The target was a bacterial enzyme, L-2-amino-thiazoline-4-carboxylic acid hydrolase. Its site was largely helical, with an adjoining loop, and mixed hydrophobic side chains with glutamates and lysines.

Target sequence: MSIFEKIDKADLKELLIKNWMTHDAMWLYHCVNECGIDKMNTINQAAVKSMASIEIQRIRKLLGIPKDKKIETIEELMAIMETAMEIVKGDFMDFTYSATPEGVLSWKWNKCFAYDGIKSLGLLDDYKCGILIRINSWLDTLGIKYEITPVIDKCIMHTKGRCEGEYRIFL

The starting binder was a 117-residue nanobody: EVQLVESGGGLVQTGGSLRLSCTASGSGPYLIFEGWYRQVPGTQYELVAGITTKGFKFYEDSVKGRFTISRDNAKNTLYLQMNSLKPEDTGMYYCAGLASGYEGLSWGQGTQVTVSS

Numbering ran sequentially along each chain, without an antibody scheme. Every structure and binding outcome here came from computation rather than experiment.

Initially, the binder's CDR2 lay along the target helix bearing Glu75, Ala79 and Glu82. CDR1 met target Leu63 and Glu86, CDR3 reached target Lys9, Leu62 and Ile87, and the framework added hydrogen bonds and salt bridges.

## Step 1: S100G

Ser100 in CDR3 only grazed target Lys13. The predicted affinity conferred by S100G trailed far behind that of the starting design. Gly100 made no steady contact. So faint a lost contact hardly explained the drop; glycine may have loosened the loop.

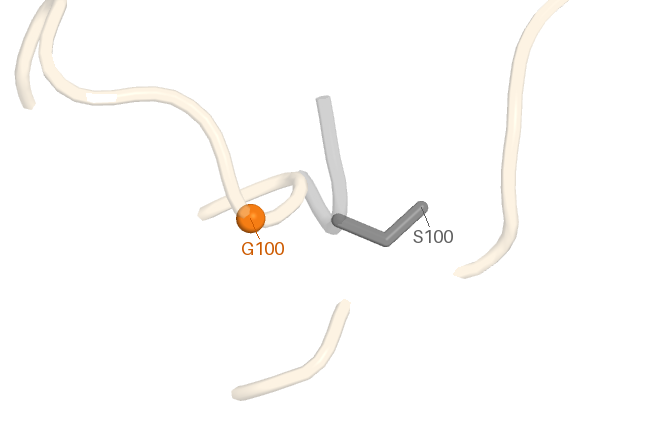
S100G is shown with no target residue near enough to draw; close-ups colour old side chains gray, new ones orange and target residues blue. These views use one predicted model apiece and draw its polar contacts as dashes; only those that persist from model to model count as bonds in the text.

## Step 2: K54I+F58V

In CDR2, Lys54 lay against target Glu82 and Tyr97, and Phe58 against target Ile65, Lys69 and Glu76. The K54I+F58V variant was the weaker binder in the prediction. Ile54 lost target Tyr97, Val58 reached only target Ala79, and binder Thr53 lost its backbone hydrogen bond to target Glu82. Either shorter side chain could have been responsible.

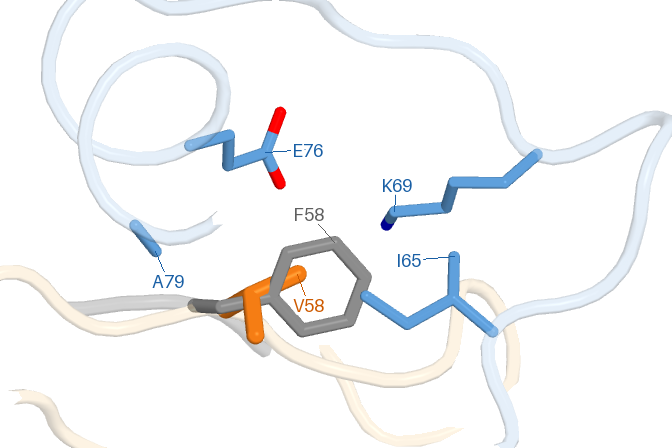
F58V is shown with target Ile65, Lys69, Glu76 and Ala79.

## Step 3: S100Q

S100Q lengthened the CDR3 serine that skimmed target Lys13. Predicted affinity stayed near parity. Gln100 merely brushed target Glu86, suggesting that this position mattered more for loop shape than for contact.

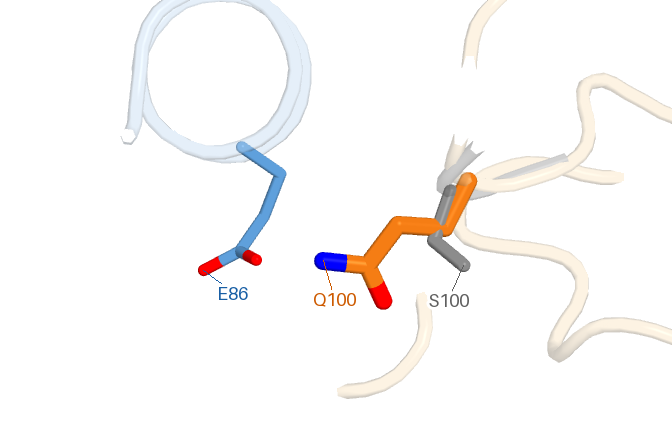
S100Q is shown with target Glu86.

## Step 4: F58L

F58L replaced the CDR2 ring resting on target Ile65, Lys69 and Glu76. The mutation was computed to be affinity-enhancing and gave the new running best. Leu58 retained target Ile65 and Glu76, while framework Asp61 no longer sat close to target Glu72 and Glu76. Leucine probably fitted better; eased charge repulsion may have helped, although it had not rescued K54I+F58V.

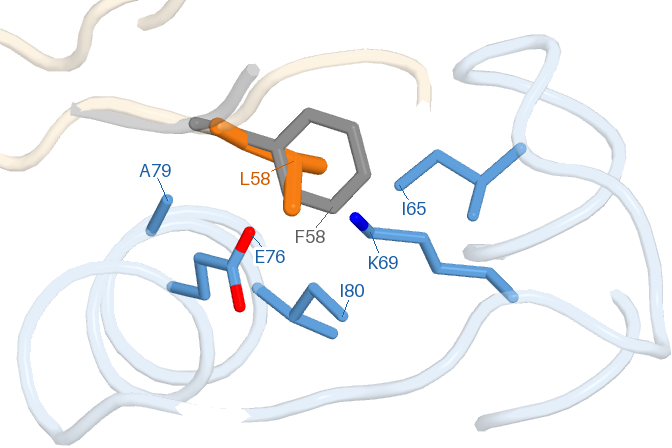
F58L is shown with target Ile65, Lys69, Glu76, Ala79 and Ile80.

## Step 5: F33W+T53R

Phe33 in CDR1 touched target Leu63, and the backbone of Thr53 in CDR2 hydrogen-bonded to target Glu82. F33W+T53R enhanced predicted affinity and joined F58L in the running best.

Trp33 spanned target Leu63 and Ala79, and Arg53 kept the backbone bond. Binder Leu58 gained target Ala79 and Ile80, and framework Leu47 settled against target Gly64. The larger indole plausibly filled out the hydrophobic contact, but neither mutation was tested alone.

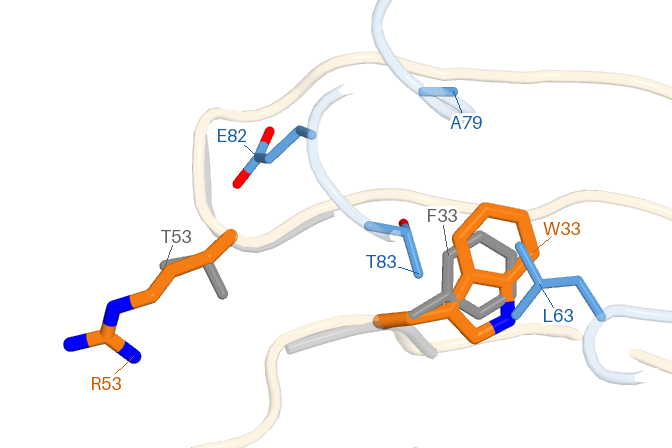
F33W+T53R is shown with target Leu63, Ala79, Glu82 and Thr83.

## Step 6: F56Y

Phe56 in CDR2 covered target Glu75, Met78, Ala79 and Glu82. Against the running best, F56Y was predicted to be about equivalent. Tyr56 covered the same residues, so the ring apparently did the work and the hydroxyl added little.

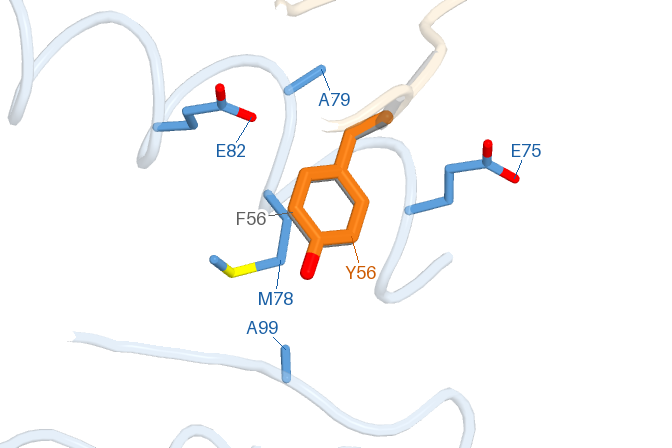
F56Y is shown with target Glu75, Met78, Ala79 and Glu82.

## Step 7: F56W+L58G

Binder Phe56 lay on the target helix around Met78, while binder Leu58 now touched target Ile65, Lys69, Glu76, Ala79 and Ile80. The modelled affinity of F56W+L58G fell far below that of the running best. No reliable pose emerged, so contacts could not explain the result. Glycine may have left a cavity, or tryptophan may have crowded the helix.

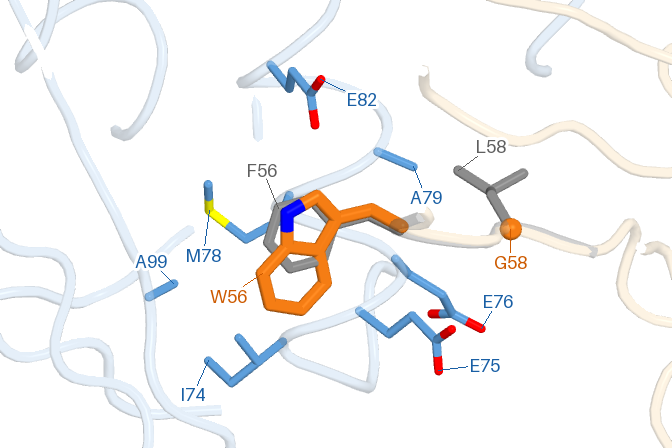
F56W+L58G is shown with target Glu75, Glu76, Met78, Ala79 and Glu82.

## Step 8: Y30R+G55D

Tyr30 in CDR1 grazed target Glu86, and Gly55 in CDR2 grazed target Glu75. Built from the running best, Y30R+G55D was predicted to be neither clearly stronger nor weaker. Arg30 found no steady partner, Asp55 stayed marginal, and binder Lys57 stopped packing against target Glu75. Both new charges were probably too peripheral to matter.

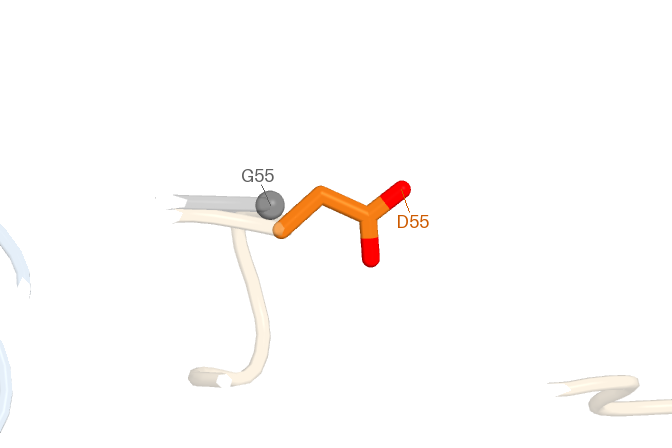
G55D is shown with no target residue near enough to draw.

## Step 9: E103S

Glu103 in CDR3 leaned on target Lys9. E103S left predicted affinity roughly level. Ser103 only skimmed target Leu62, and binder Lys57 again lost its packing with target Glu75, so neither lost contact seemed essential.

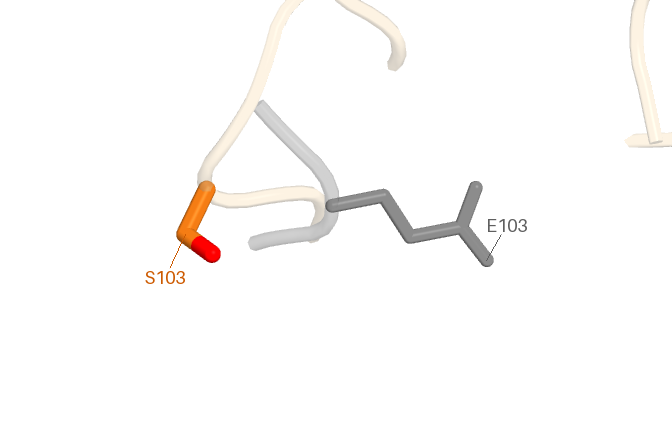
E103S is shown with the old binder laid onto the new pose and no target residue near enough to draw.

## Step 10: L58I+Y102E

Binder Leu58 sat among target Ile65, Ala79 and Ile80, and Tyr102 in CDR3 rested on target Lys9. L58I+Y102E was computed to be about affinity-neutral. Ile58 lost target Ile65, which framework Leu47 picked up. Glu102 formed a salt bridge with target Lys9, while binder Leu98 lost target Leu62. Isoleucine, with leucine's size and hydrophobicity, seemed an adequate substitute.

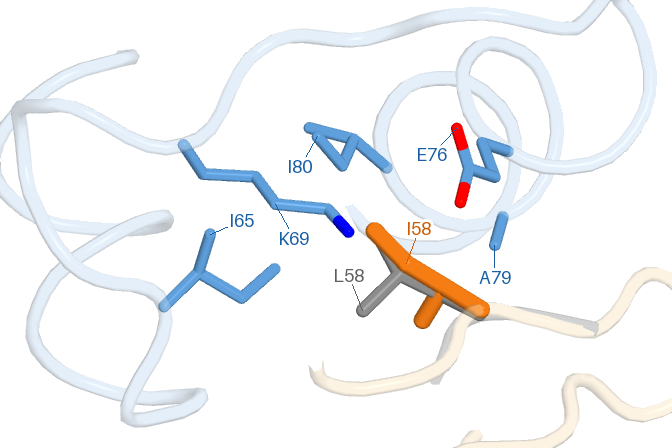
L58I is shown with target Ile65, Lys69, Glu76, Ala79 and Ile80.

## Step 11: L58P+Y102N

L58P+Y102N changed the same binder pair, the leucine beside target Ile65 and Ile80 and the tyrosine on target Lys9. It sharply reduced predicted affinity. Pro58 retained only target Glu76 and Ala79, and Asn102 scarcely reached target Lys9. Binder Tyr59 lost its backbone hydrogen bond to target Lys69, and binder Phe56 left target Glu82. Proline probably distorted this stretch of CDR2, though Y102N may have contributed.

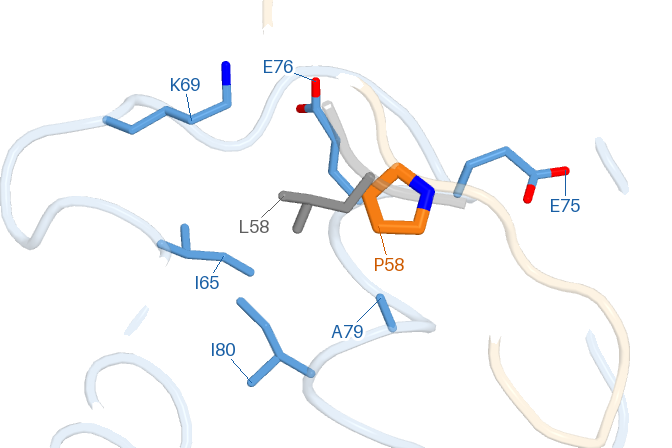
L58P is shown with target Ile65, Lys69, Glu76, Ala79 and Ile80.

## Step 12: Y102E

Y102E alone replaced the CDR3 tyrosine lying against target Lys9. Relative to the running best, the prediction was essentially equivalent. Glu102 still touched that lysine, here without a salt bridge, suggesting that the ring was dispensable.

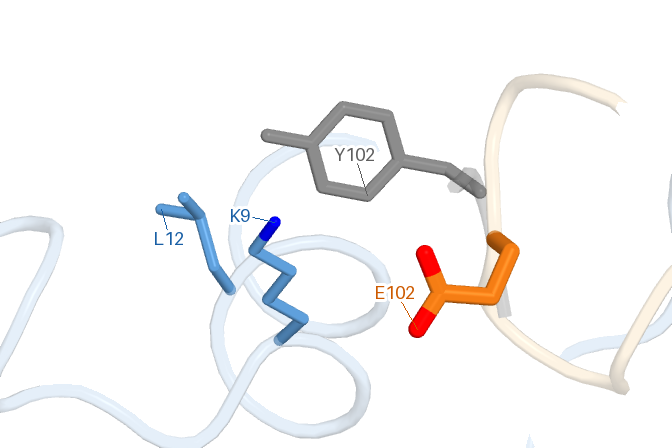
Y102E is shown with target Lys9 and Leu12.

## Step 13: T52R

Thr52 in CDR2 nestled against target Ala79 and Glu82, hydrogen-bonding to the latter. With T52R, predicted affinity trailed the running best by a wide margin. Arg52 formed salt bridges with target Glu82 and Glu86, but binder Lys54 lost its backbone bond to target Glu82 and its packing there and on target Tyr97. Arginine's bulk probably displaced the loop, outweighing the favorable charge.

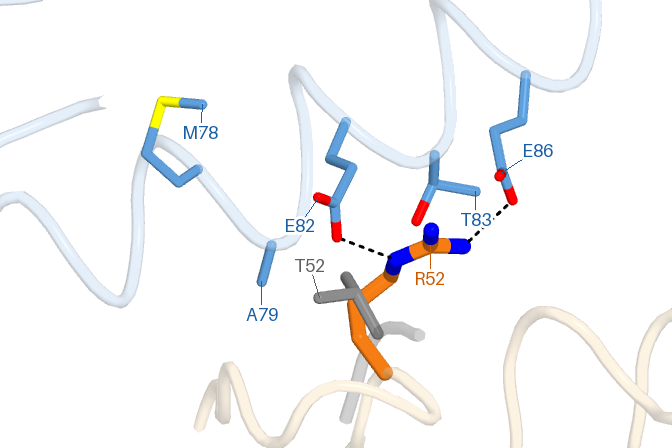
T52R is shown with target Ala79, Glu82, Thr83 and Glu86.

## Step 14: K57T+G101L

Lys57 in CDR2 met target Glu75 through packing and a backbone hydrogen bond, while Gly101 in CDR3 brushed target Lys13. The K57T+G101L variant was modelled as a far weaker binder. Yet Thr57 added a hydrogen bond to target Glu75, Leu101 reached target Ile87, and binder Arg53 gained a salt bridge with target Glu86. These contacts did not explain the loss; CDR3 may have needed glycine's backbone freedom.

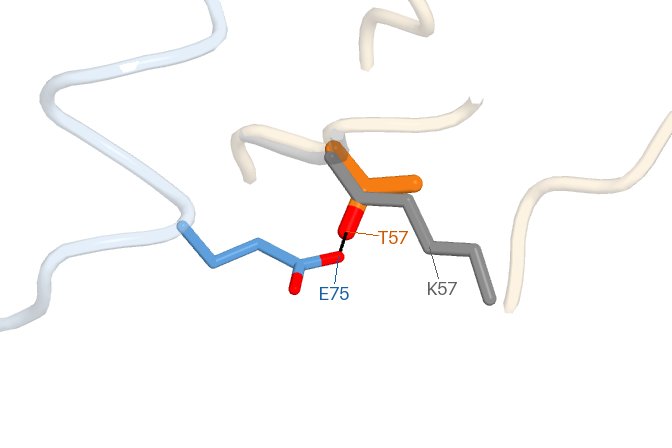
K57T is shown with target Glu75.

## Step 15: K54R

Binder Lys54 lay across target Glu82 and Tyr97, with its backbone bonded to the glutamate. K54R gave approximate parity in predicted affinity. Arg54 preserved those contacts and added a hydrogen bond to the backbone of target Tyr97. Either long, basic side chain seemed sufficient.

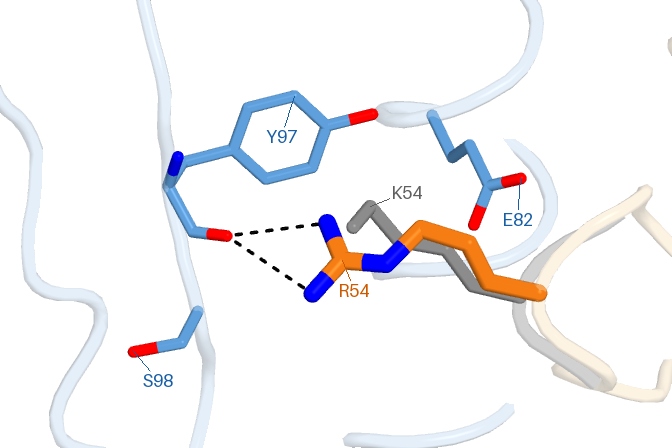
K54R is shown with target Glu82, Tyr97 and Ser98.

## Step 16: F56Y+Y102E

Binder Phe56 covered the target helix from Glu75 to Glu82, and binder Tyr102 touched target Lys9. F56Y+Y102E was predicted to be roughly affinity-neutral, like each mutation alone. Tyr56 kept the helix contacts, and Glu102 formed a salt bridge with target Lys9, perhaps too exposed to water to add much.

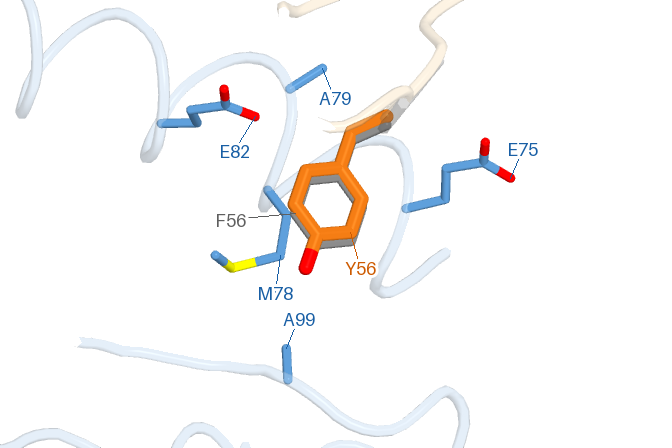
F56Y is shown with target Glu75, Met78, Ala79 and Glu82.

## Step 17: K57T

K57T alone shortened the CDR2 lysine resting on target Glu75. The mutation was about neutral for predicted affinity. Thr57 kept the backbone bond to that glutamate and traded packing for another hydrogen bond. This pointed to G101L, alone or in combination, as the likely cause of the loss in step 14.

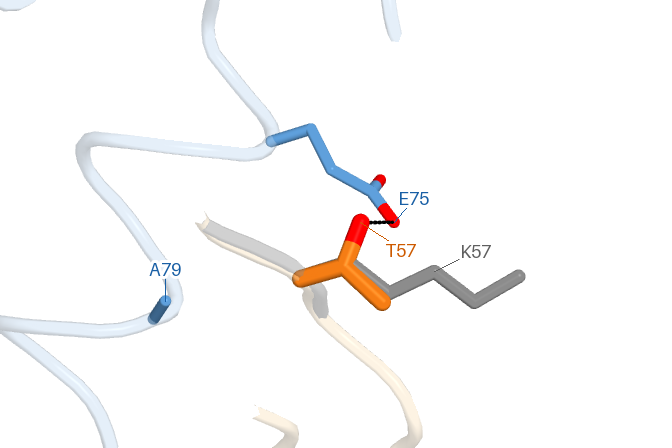
K57T is shown with target Glu75 and Ala79.

## Step 18: I32T

Ile32 in CDR1 pressed against target Glu86. Compared with the running best, I32T was computed to be about equivalent. Thr32 kept the contact, and binder Tyr30 gained a hydrogen bond to the same glutamate. This polar edge apparently accepted either branched side chain.

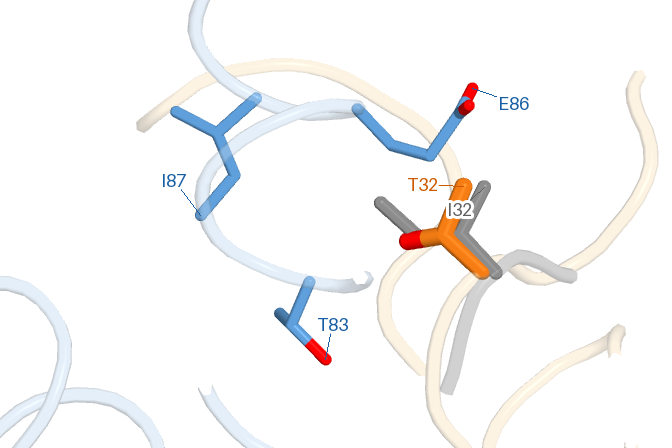
I32T is shown with target Thr83, Glu86 and Ile87.

## What the target wanted

The overall best design came from step 5, carried F33W+T53R+F58L, and was predicted to bind far better than the start, with a confidently modelled interface.

Final sequence: EVQLVESGGGLVQTGGSLRLSCTASGSGPYLIWEGWYRQVPGTQYELVAGITRKGFKLYEDSVKGRFTISRDNAKNTLYLQMNSLKPEDTGMYYCAGLASGYEGLSWGQGTQVTVSS

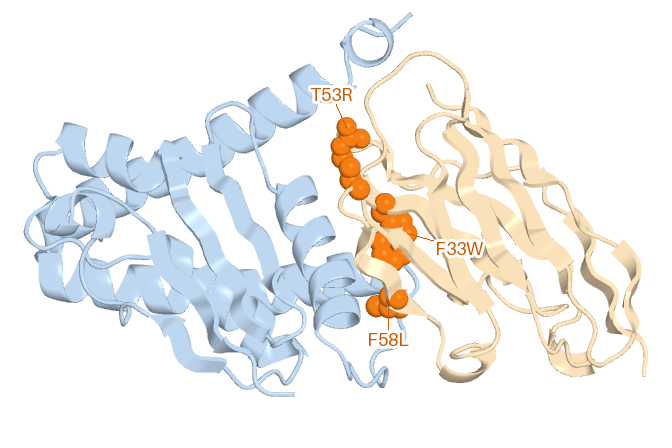
The final complex is shown with the target pale blue, the binder pale orange and the F33W+T53R+F58L side chains as orange spheres.

The predictions favored an interface carried by CDR2. They preferred a medium aliphatic side chain, leucine or probably isoleucine, at binder position 58, facing target Ala79 and Ile80. Also on the binder, they favored compact Thr52 beside target Glu82, lysine or arginine at 54, phenylalanine or tyrosine at 56, and Trp33 over target Leu63 and Ala79 together with Arg53. Binder positions 30, 32, 55, 57, 102 and 103 tolerated changes without clear gain.

The predictions argued against arginine at binder position 52 and glycine at 100 and, on evidence from paired mutations, against valine, glycine or proline at 58 and leucine at 101. Overall, they favored close hydrophobic packing and intact CDR2 backbone hydrogen bonds over extra salt bridges.